The target is actin-related protein 2/3 complex subunit 3.

Target sequence: MPVYKSQFNETKGTTVCKTVVLPIKSGLSGPCPSLPEGKDDIIDEALISFRCNVLHTTFSQPGPADLTLCYLTIYIGEMLRFLKKTATKAEAKKKAVQISHSNNFSIPGDDGFCLPGFFGKPTSKSEADTIRSYYRQLREELTIRLIDVIYNKDGTQNKWWFQFYKKSFMGIDKAT

Starting minibinder sequence: ESDIQKILRRLRALSKEQKKHLVQVFIEHPNLYKSIKKNIIKEFGKDQPKLVKEVLKEMDEMMKKYGQ

The predicted pose of the binder on its target:
């Protein structure tokens, strides 16, 4: 867990696998409630805090939003490593959006889930379906926003973002 | 190596350009900087106060040198 605590740990919502379904700014389909423009959401928070990755370490008592923040931090790192040699924004969007649309990623309770022991395992197929659709929506939206910040106006990669792609979060390199 | 030792090692290994980038993030988000320092103290201050002091010193010196 990063030493930064999420501002959303007190946000009320549907509890799933010990995390909470948070509202986001998104036109994409999924279980997240709508959030007006002009407010930060958990995805904005992940993008901001990722750049402090050197200070991230294991946290003893994560709150419900901290769990999702950790997951998204690992996802950003994974995506940056994937996109390291992708020269153009258009190519990056094509490759990364394809991955973000997939339902073939690990959820809590799966072998190989990136944060074992932190999330609650799903207790029903309905809970498993909910966390999967929730995290797919988050992965899709984060991917769109990430691509918008990692390519400069001139089409080149923003080197500041890629300086940290080699540093694993909590020893974890993959969200999948 | 303990988690607080990892943080200190990583801070000391940052290049000049990486430090400038990190300082810019903290200037843009001063509540994040304050929150990180508070959480380092809360998580490690009881068991490893000497290393916490070193980490906070490294962070504040970096901010002073590359911030305004």
């Amino acid at each position: 867990m990063p030493v930064y605590k999420s501002q959303f740990n007190e946000t009320k919502g549907t509890t799933v696998c010990k995390t909470v379904v948070l509202p986001i700014k998104s036109g994409l389909s999924g279980p997240c409630p709508s959030l007006p423009e002009g407010k930060d959401d958990i995805i904005d928070e992940a993008l901001i805090s990722f750049r402090c990755n050197v200070l991230h370490t294991t946290f003893s008592q994560p709150g419900p939003a901290d769990l999702t923040l950790c997951y998204l931090t690992i996802y950003i790192g994974e995506m940056l490593r994937f996109l390291k040699k992708t020269a153009t924004k258009a190519e990056a969007k094509k490759k990364a959006v394809q991955i973000s649309h997939s339902n073939n990623f690990s959820i809590p309770g799966d072998d190989g889930f990136c944060l074992p022991g932190f999330f609650g395992k799903p207790t029903s197929k309905s809970e498993a379906d909910t966390i999967r659709s929730y995290y797919r929506q988050l992965r899709e939206e984060l991917t769109i926003r990430l691509i918008d910040v990692i390519y400069n106006k001139d089409g080149t990669q923003n080197k500041w973002w890629f300086q940290f792609y080699k540093k694993s979060f909590m020893g974890i390199d993959k969200a999948t | 190596e303990s988690d607080i030792q990892k943080i200190l090692r990583r801070l000391r290994a940052l290049s000049k350009e990486q430090k400038k980038h990190l300082v810019q993030v903290f200037i843009e988000h001063p509540n994040l900087y304050k929150s990180i320092k508070k959480n380092i103290i809360k998580e490690f201050g009881k068991d490893q106060p000497k290393l916490v002091k070193e980490v906070l010193k490294e962070m504040d010196e970096m901010m002073k040198k590359y911030g305004q």

All structures and binding outcomes described here are computational predictions, and none has been measured.

## Variant 1: H21S

H21S, in helix 2 of the starting binder, makes predicted binding much stronger. The histidine rests against target W160 and F164. Serine keeps both contacts and adds hydrogen bonds to target R51 and the W160 backbone, while binder Q18 gains contact with target Q163 and F164, including a hydrogen bond to the Q163 backbone. The smaller side chain probably lets the helix settle closer. This variant becomes the template, the design on which further mutations are made.

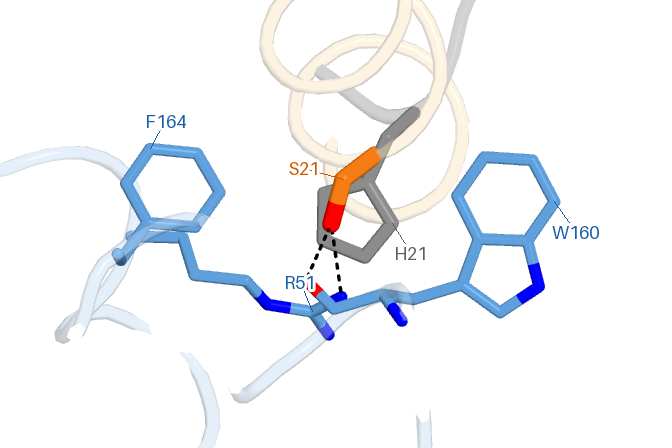
H21S beside target R51, W160 and F164, with the old side chain in gray, the new one in orange and target residues in blue. In every panel, a dashed line is a polar contact in that particular model; the text counts only contacts that most of the models share.

## Variant 2: L32V/D60E

L32V/D60E is predicted to be advantageous. In binder helix 3, L32 touches target Y4 and C52, whereas the shorter valine reaches only Y4. Position 60, in helix 4, has no consistent target contact with either acidic residue. The contacts do not explain the gain, and neither mutation can be credited alone. Both enter the template.

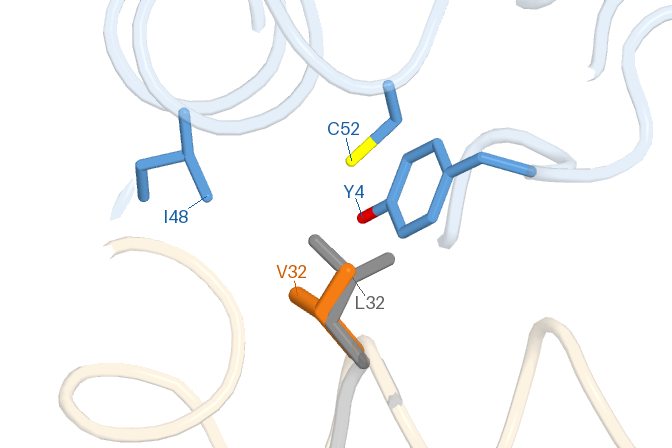
L32V with target Y4, I48 and C52.

## Variant 3: Q18L/N39F

With Q18L/N39F, predicted binding is much weaker. In helix 2, leucine stays against target Q163 and F164 but cannot make the glutamine's hydrogen bond to the Q163 backbone. In helix 3, phenylalanine trades the asparagine's bond to the target V3 backbone for contact with V3 and K5. Nonpolar contact seems a poor substitute for these bonds, though the two losses cannot be weighed separately. The template is unchanged.

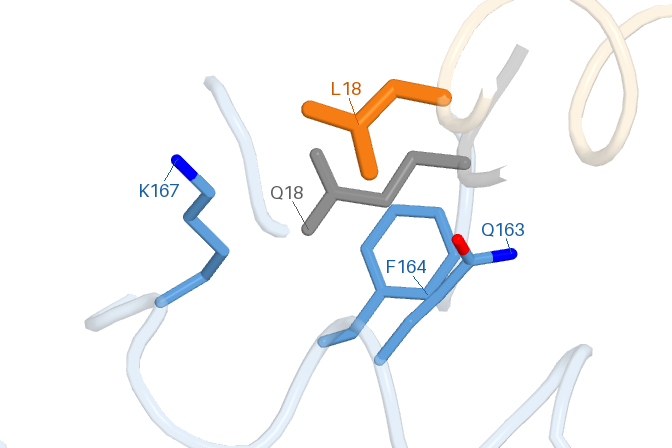
Q18L with target Q163, F164 and K167.

## Variant 4: Q18S/V25L/F26Y

Q18S/V25L/F26Y, all in helix 2, is predicted to be very damaging and is dropped. Serine only grazes target Q163 and F164, apparently too short to retain the backbone hydrogen bond. Binder L25 keeps the valine's contact with target R51 but loses I48, and Y26 meets target C52 as phenylalanine does. Binder D3 and I7 also lose target T57. Any of these changes could contribute.

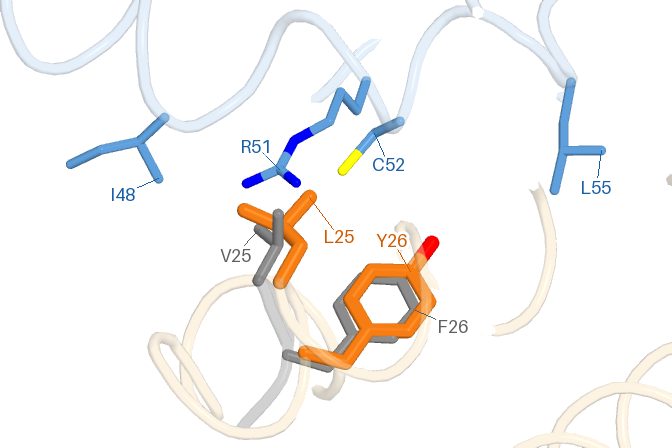
V25L and F26Y with target I48, R51, C52 and L55.

## Variant 5: L14Y/E43F

Predicted binding is far weaker for L14Y/E43F, so the template stays. At binder loop position 14, tyrosine keeps the leucine's contact with target V54 and adds F164, but binder Q18 loses its bond to the target Q163 backbone. The larger ring may be displacing helix 2. In helix 3, E43F also gives up a contact with target M1.

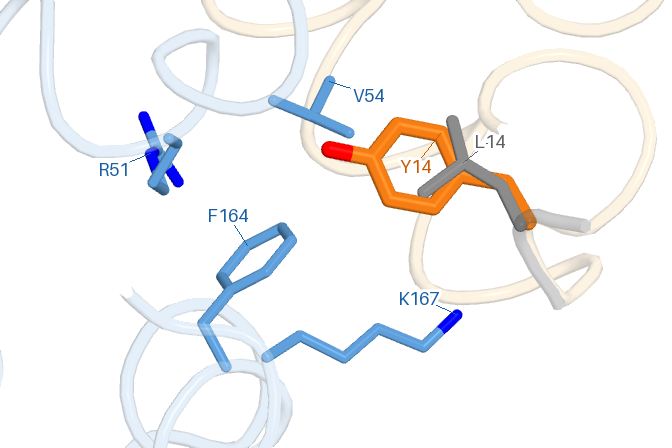
L14Y with target R51, V54, F164 and K167.

## Variant 6: S21H

S21H restores the starting residue, and predicted binding is much weaker. Histidine still lies against target R51, W160 and F164, but the serine's hydrogen bond to R51 disappears. Binder Q18 loses contact with target F164, and binder K20 with target W160. This isolated reversal supports the idea that the site needs a small hydrogen-bonding side chain. The template retains S21.

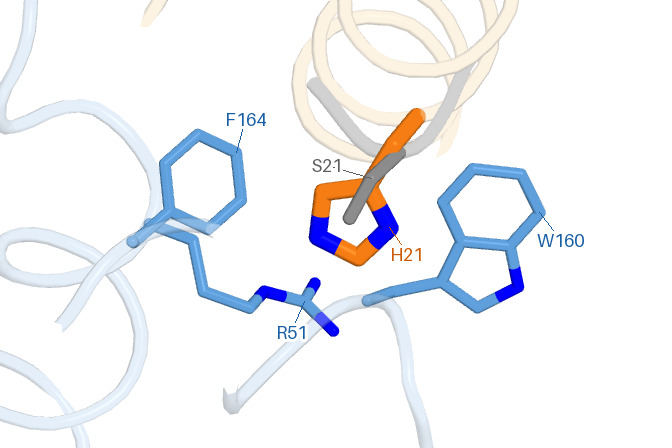
S21H with target R51, W160 and F164.

## Variant 7: K20R

K20R is predicted to be tolerated, with essentially no change in binding. Both side chains reach from helix 2 to target W160. Each is long and positively charged, which probably makes them interchangeable here. The mutation is not carried forward.

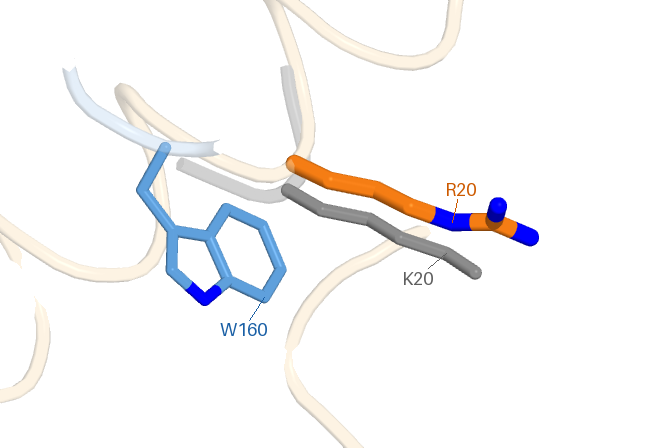
K20R with target W160.

## Variant 8: K20L/S35N/K46P

K20L/S35N/K46P gives stronger predicted binding and becomes the template. In helix 3, S35 has no lasting target contact, while the longer asparagine meets target Y4 and hydrogen-bonds to the K5 backbone. Binder L20 keeps the lysine's contact with target W160, and loop position 46 makes no regular contact before or after. Elsewhere, binder M59 gains target L55 and binder I40 loses target V3. The new hydrogen bond is a plausible contributor, but it is not isolated.

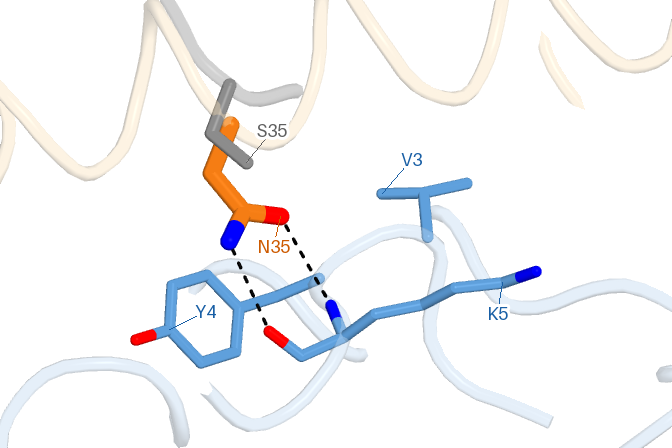
S35N with target V3, Y4 and K5.

## Variant 9: S21F/I36K

S21F/I36K is predicted to be severely damaging and is discarded. The binder cannot be placed reliably, so its new contacts are unknown. In the template, S21 hydrogen-bonds to target R51 and the W160 backbone, and I36 in helix 3 sits among target V3, Y4 and C52. Phenylalanine would replace a hydroxyl with a bulky ring, and lysine would bring a charge into a largely nonpolar patch. Either could disrupt the interface.

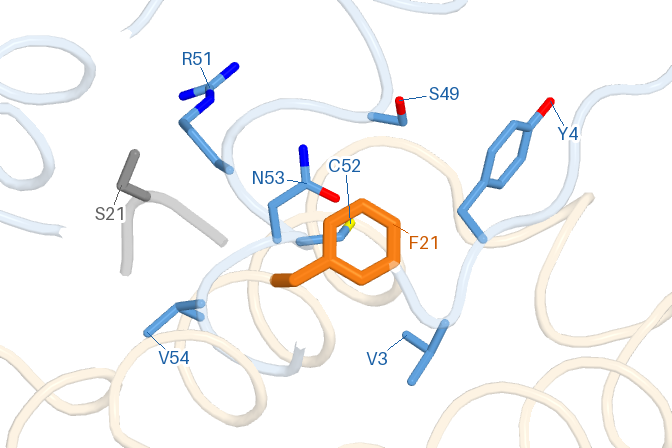
S21F laid onto the template's pose, with target residues including V3, Y4, R51 and C52.

## Variant 10: I7Y/E17M

I7Y/E17M is predicted to be advantageous. In helix 1, I7 touches target V3 and T57, whereas tyrosine spans V3, C52, L55 and H56 and hydrogen-bonds to the C52 backbone. In helix 2, methionine keeps the glutamate's contact with target Q163 and adds W160, whose ring suits a flexible nonpolar partner. Binder D3 shifts from target T57 to a hydrogen bond with T58, and binder I4 gains target V3. Both mutations may contribute, and both join the template.

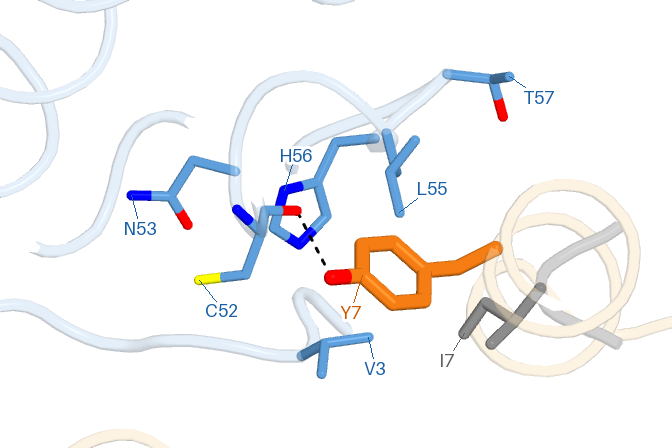
I7Y with target V3, C52, N53, L55, H56 and T57.

## Variant 11: Q18A/S21D

Q18A/S21D leaves predicted binding much weaker, and the template is kept. No dependable bound arrangement emerges, so only the old contacts offer clues. Alanine cannot make the Q18 hydrogen bond to the target Q163 backbone. Aspartate might seem a good partner for target R51, but it normally cannot donate a hydrogen bond as serine can, and its charge may be costly to bury beside the target W160 backbone.

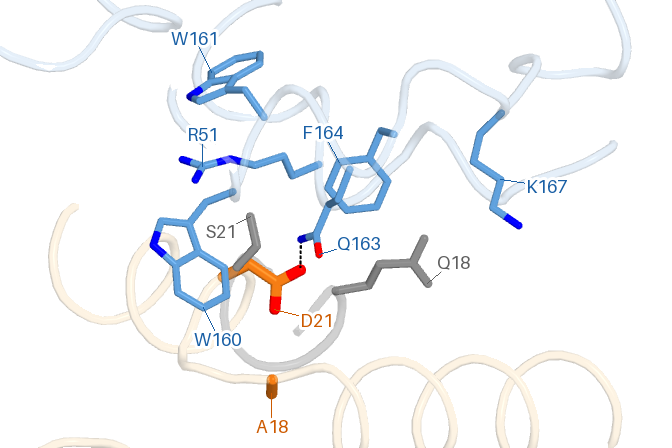
S21D and Q18A with target R51, W160, W161, Q163, F164 and K167.

## Variant 12: L14V/L22V/I36L

L14V/L22V/I36L is predicted to be highly damaging and is not adopted. Each position stays aliphatic but reaches less of the target. Binder V14 keeps target L55 and loses F164, V22 in helix 2 keeps target C52 and loses R51, and L36 keeps target V3 and loses Y4 and C52. Binder Y7 also loses its bond to the target C52 backbone. Side-chain length and branching appear to matter at one or more of these sites.

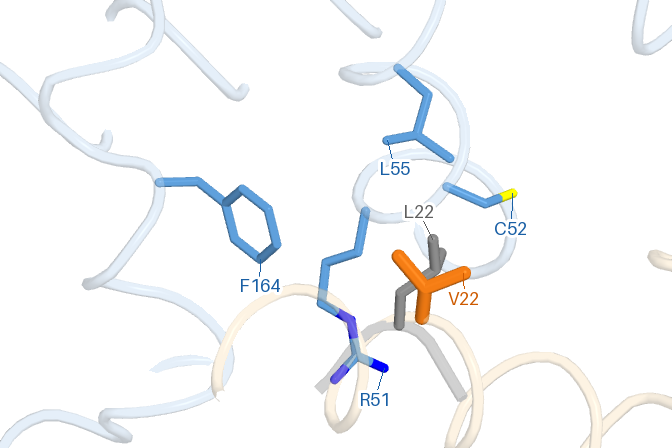
L22V with target R51, C52, L55 and F164.

## Variant 13: Y7I/L20K/V32L

Y7I/L20K/V32L returns three positions to their starting residues, and predicted binding is far weaker. Isoleucine touches target L55 and T57, without the tyrosine's backbone hydrogen bond or its reach to V3, C52 and H56. Binder L32 leaves target Y4 and only brushes I48 and C52. Binder K20 contacts target W160 more fully than leucine does, so the contacts point toward positions 7 and 32 as likelier causes. The template stands.

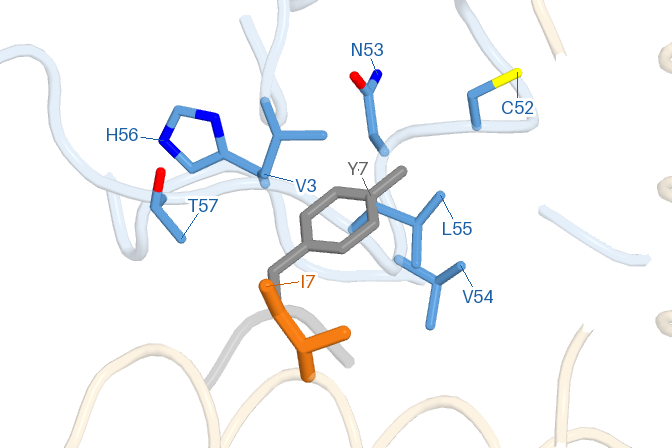
Y7I with target V3 and the stretch from C52 to T57.

## Variant 14: Y7I/N35S

For Y7I/N35S, predicted binding is weaker. Isoleucine retains target V3 and L55 but loses C52 and H56, and serine still touches target Y4. The hydrogen bonds to the target C52 and K5 backbones both disappear, which fits a role for such bonds without showing which matters more. Neither reversal is kept.

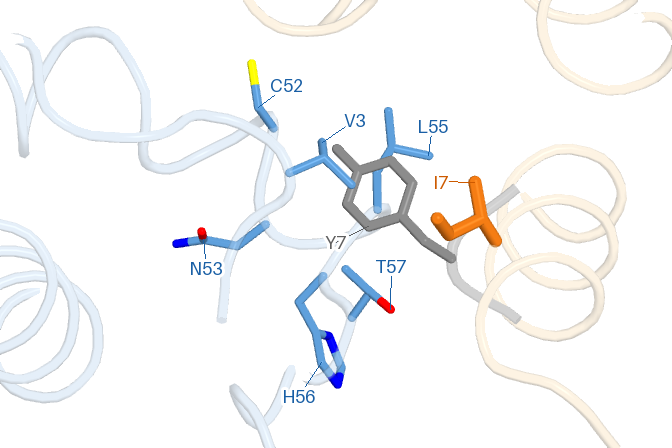
Y7I with target V3, C52, N53, L55, H56 and T57.

## Variant 15: R10E

R10E reverses a charge in helix 1 and is predicted to be tolerated, with binding about the same. Arginine hydrogen-bonds to the backbone of target L55 and H56. Glutamate gives up those bonds, stays against target T57 and forms a salt bridge with target K167, while binder D3 gains hydrogen bonds to target S60. The gains and losses seem to balance. R10 remains in the template.

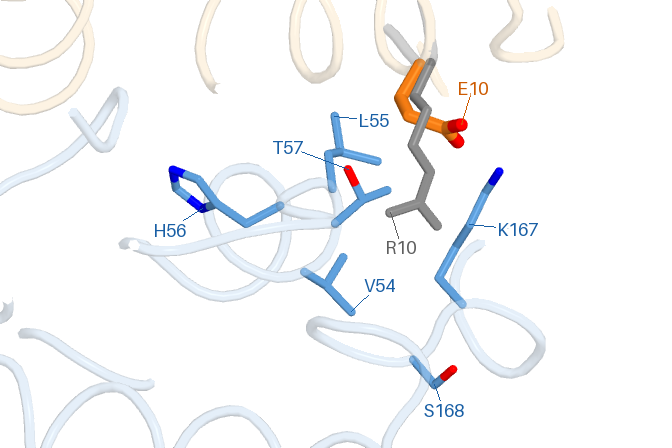
R10E with target V54, L55, H56, T57, K167 and S168.

## Variant 16: I4A/L14F/S21L

I4A/L14F/S21L is predicted to be very damaging and is set aside. Its position on the target is too uncertain to assign contacts. Leucine cannot make the S21 hydrogen bonds to target R51 and W160, making it a likely cause. Shortening helix 1 residue I4, next to target V3, or enlarging binder L14, next to target L55 and F164, may add to the loss.

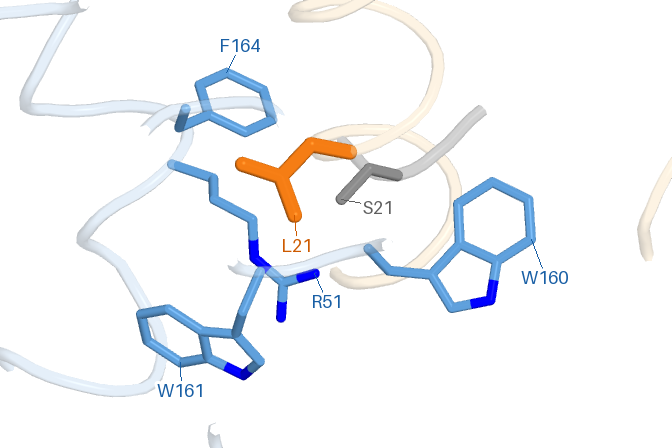
S21L laid onto the template's pose, with target R51, W160, W161 and F164.

## Final design

The best design overall is variant 10, which carries I7Y/E17M/K20L/H21S/L32V/S35N/K46P/D60E relative to the start. Its predicted binding is much stronger than that of the starting binder, and its interface is modelled with confidence.

Final sequence: ESDIQKYLRRLRALSKMQKLSLVQVFIEHPNVYKNIKKNIIKEFGPDQPKLVKEVLKEMEEMMKKYGQ

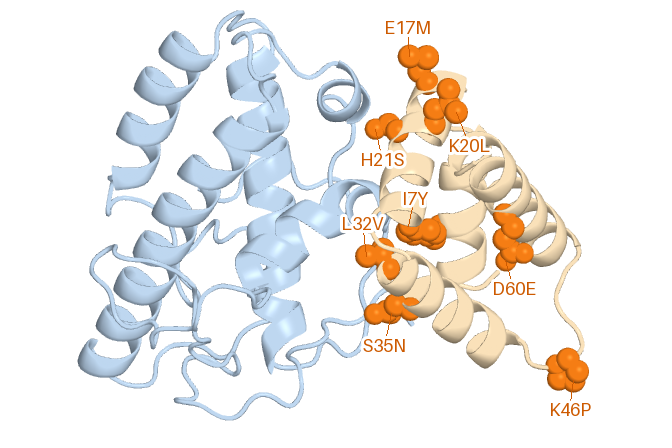
The final complex, with the target in pale blue, the binder in pale orange and side chains that differ from the start as orange spheres.

## What the predictions favor

The clearest preference is for a small, neutral, hydrogen-bonding residue at binder position 21, facing target R51 and W160. Serine far outperforms histidine in single mutations made in both directions. Nearby, the predictions favor Q18, whose amide reaches the target Q163 backbone, and the nonpolar M17 beside target W160, though both are supported only by combined mutations.

Side chains that bond to the target backbone recur across the interface: binder Y7 with target C52, binder N35 with target K5, and binder N39 with target V3. Around them, the favored design uses closely fitting aliphatic residues. Binder L11 and L14 cover target L55, binder L22 and V25 cover target I48, R51 and C52, and binder V32 and I36 meet target Y4.

The predictions argue against bulk or negative charge at binder position 21, a charge at 36, removal of the amides at 18, 35 and 39, and reshaping of L14, L22 or I36. Apart from histidine at 21, these warnings come from variants with several mutations. There is more freedom at binder position 10, which accepts arginine or glutamate, and at position 20, where lysine and arginine are about equal and the final design has leucine.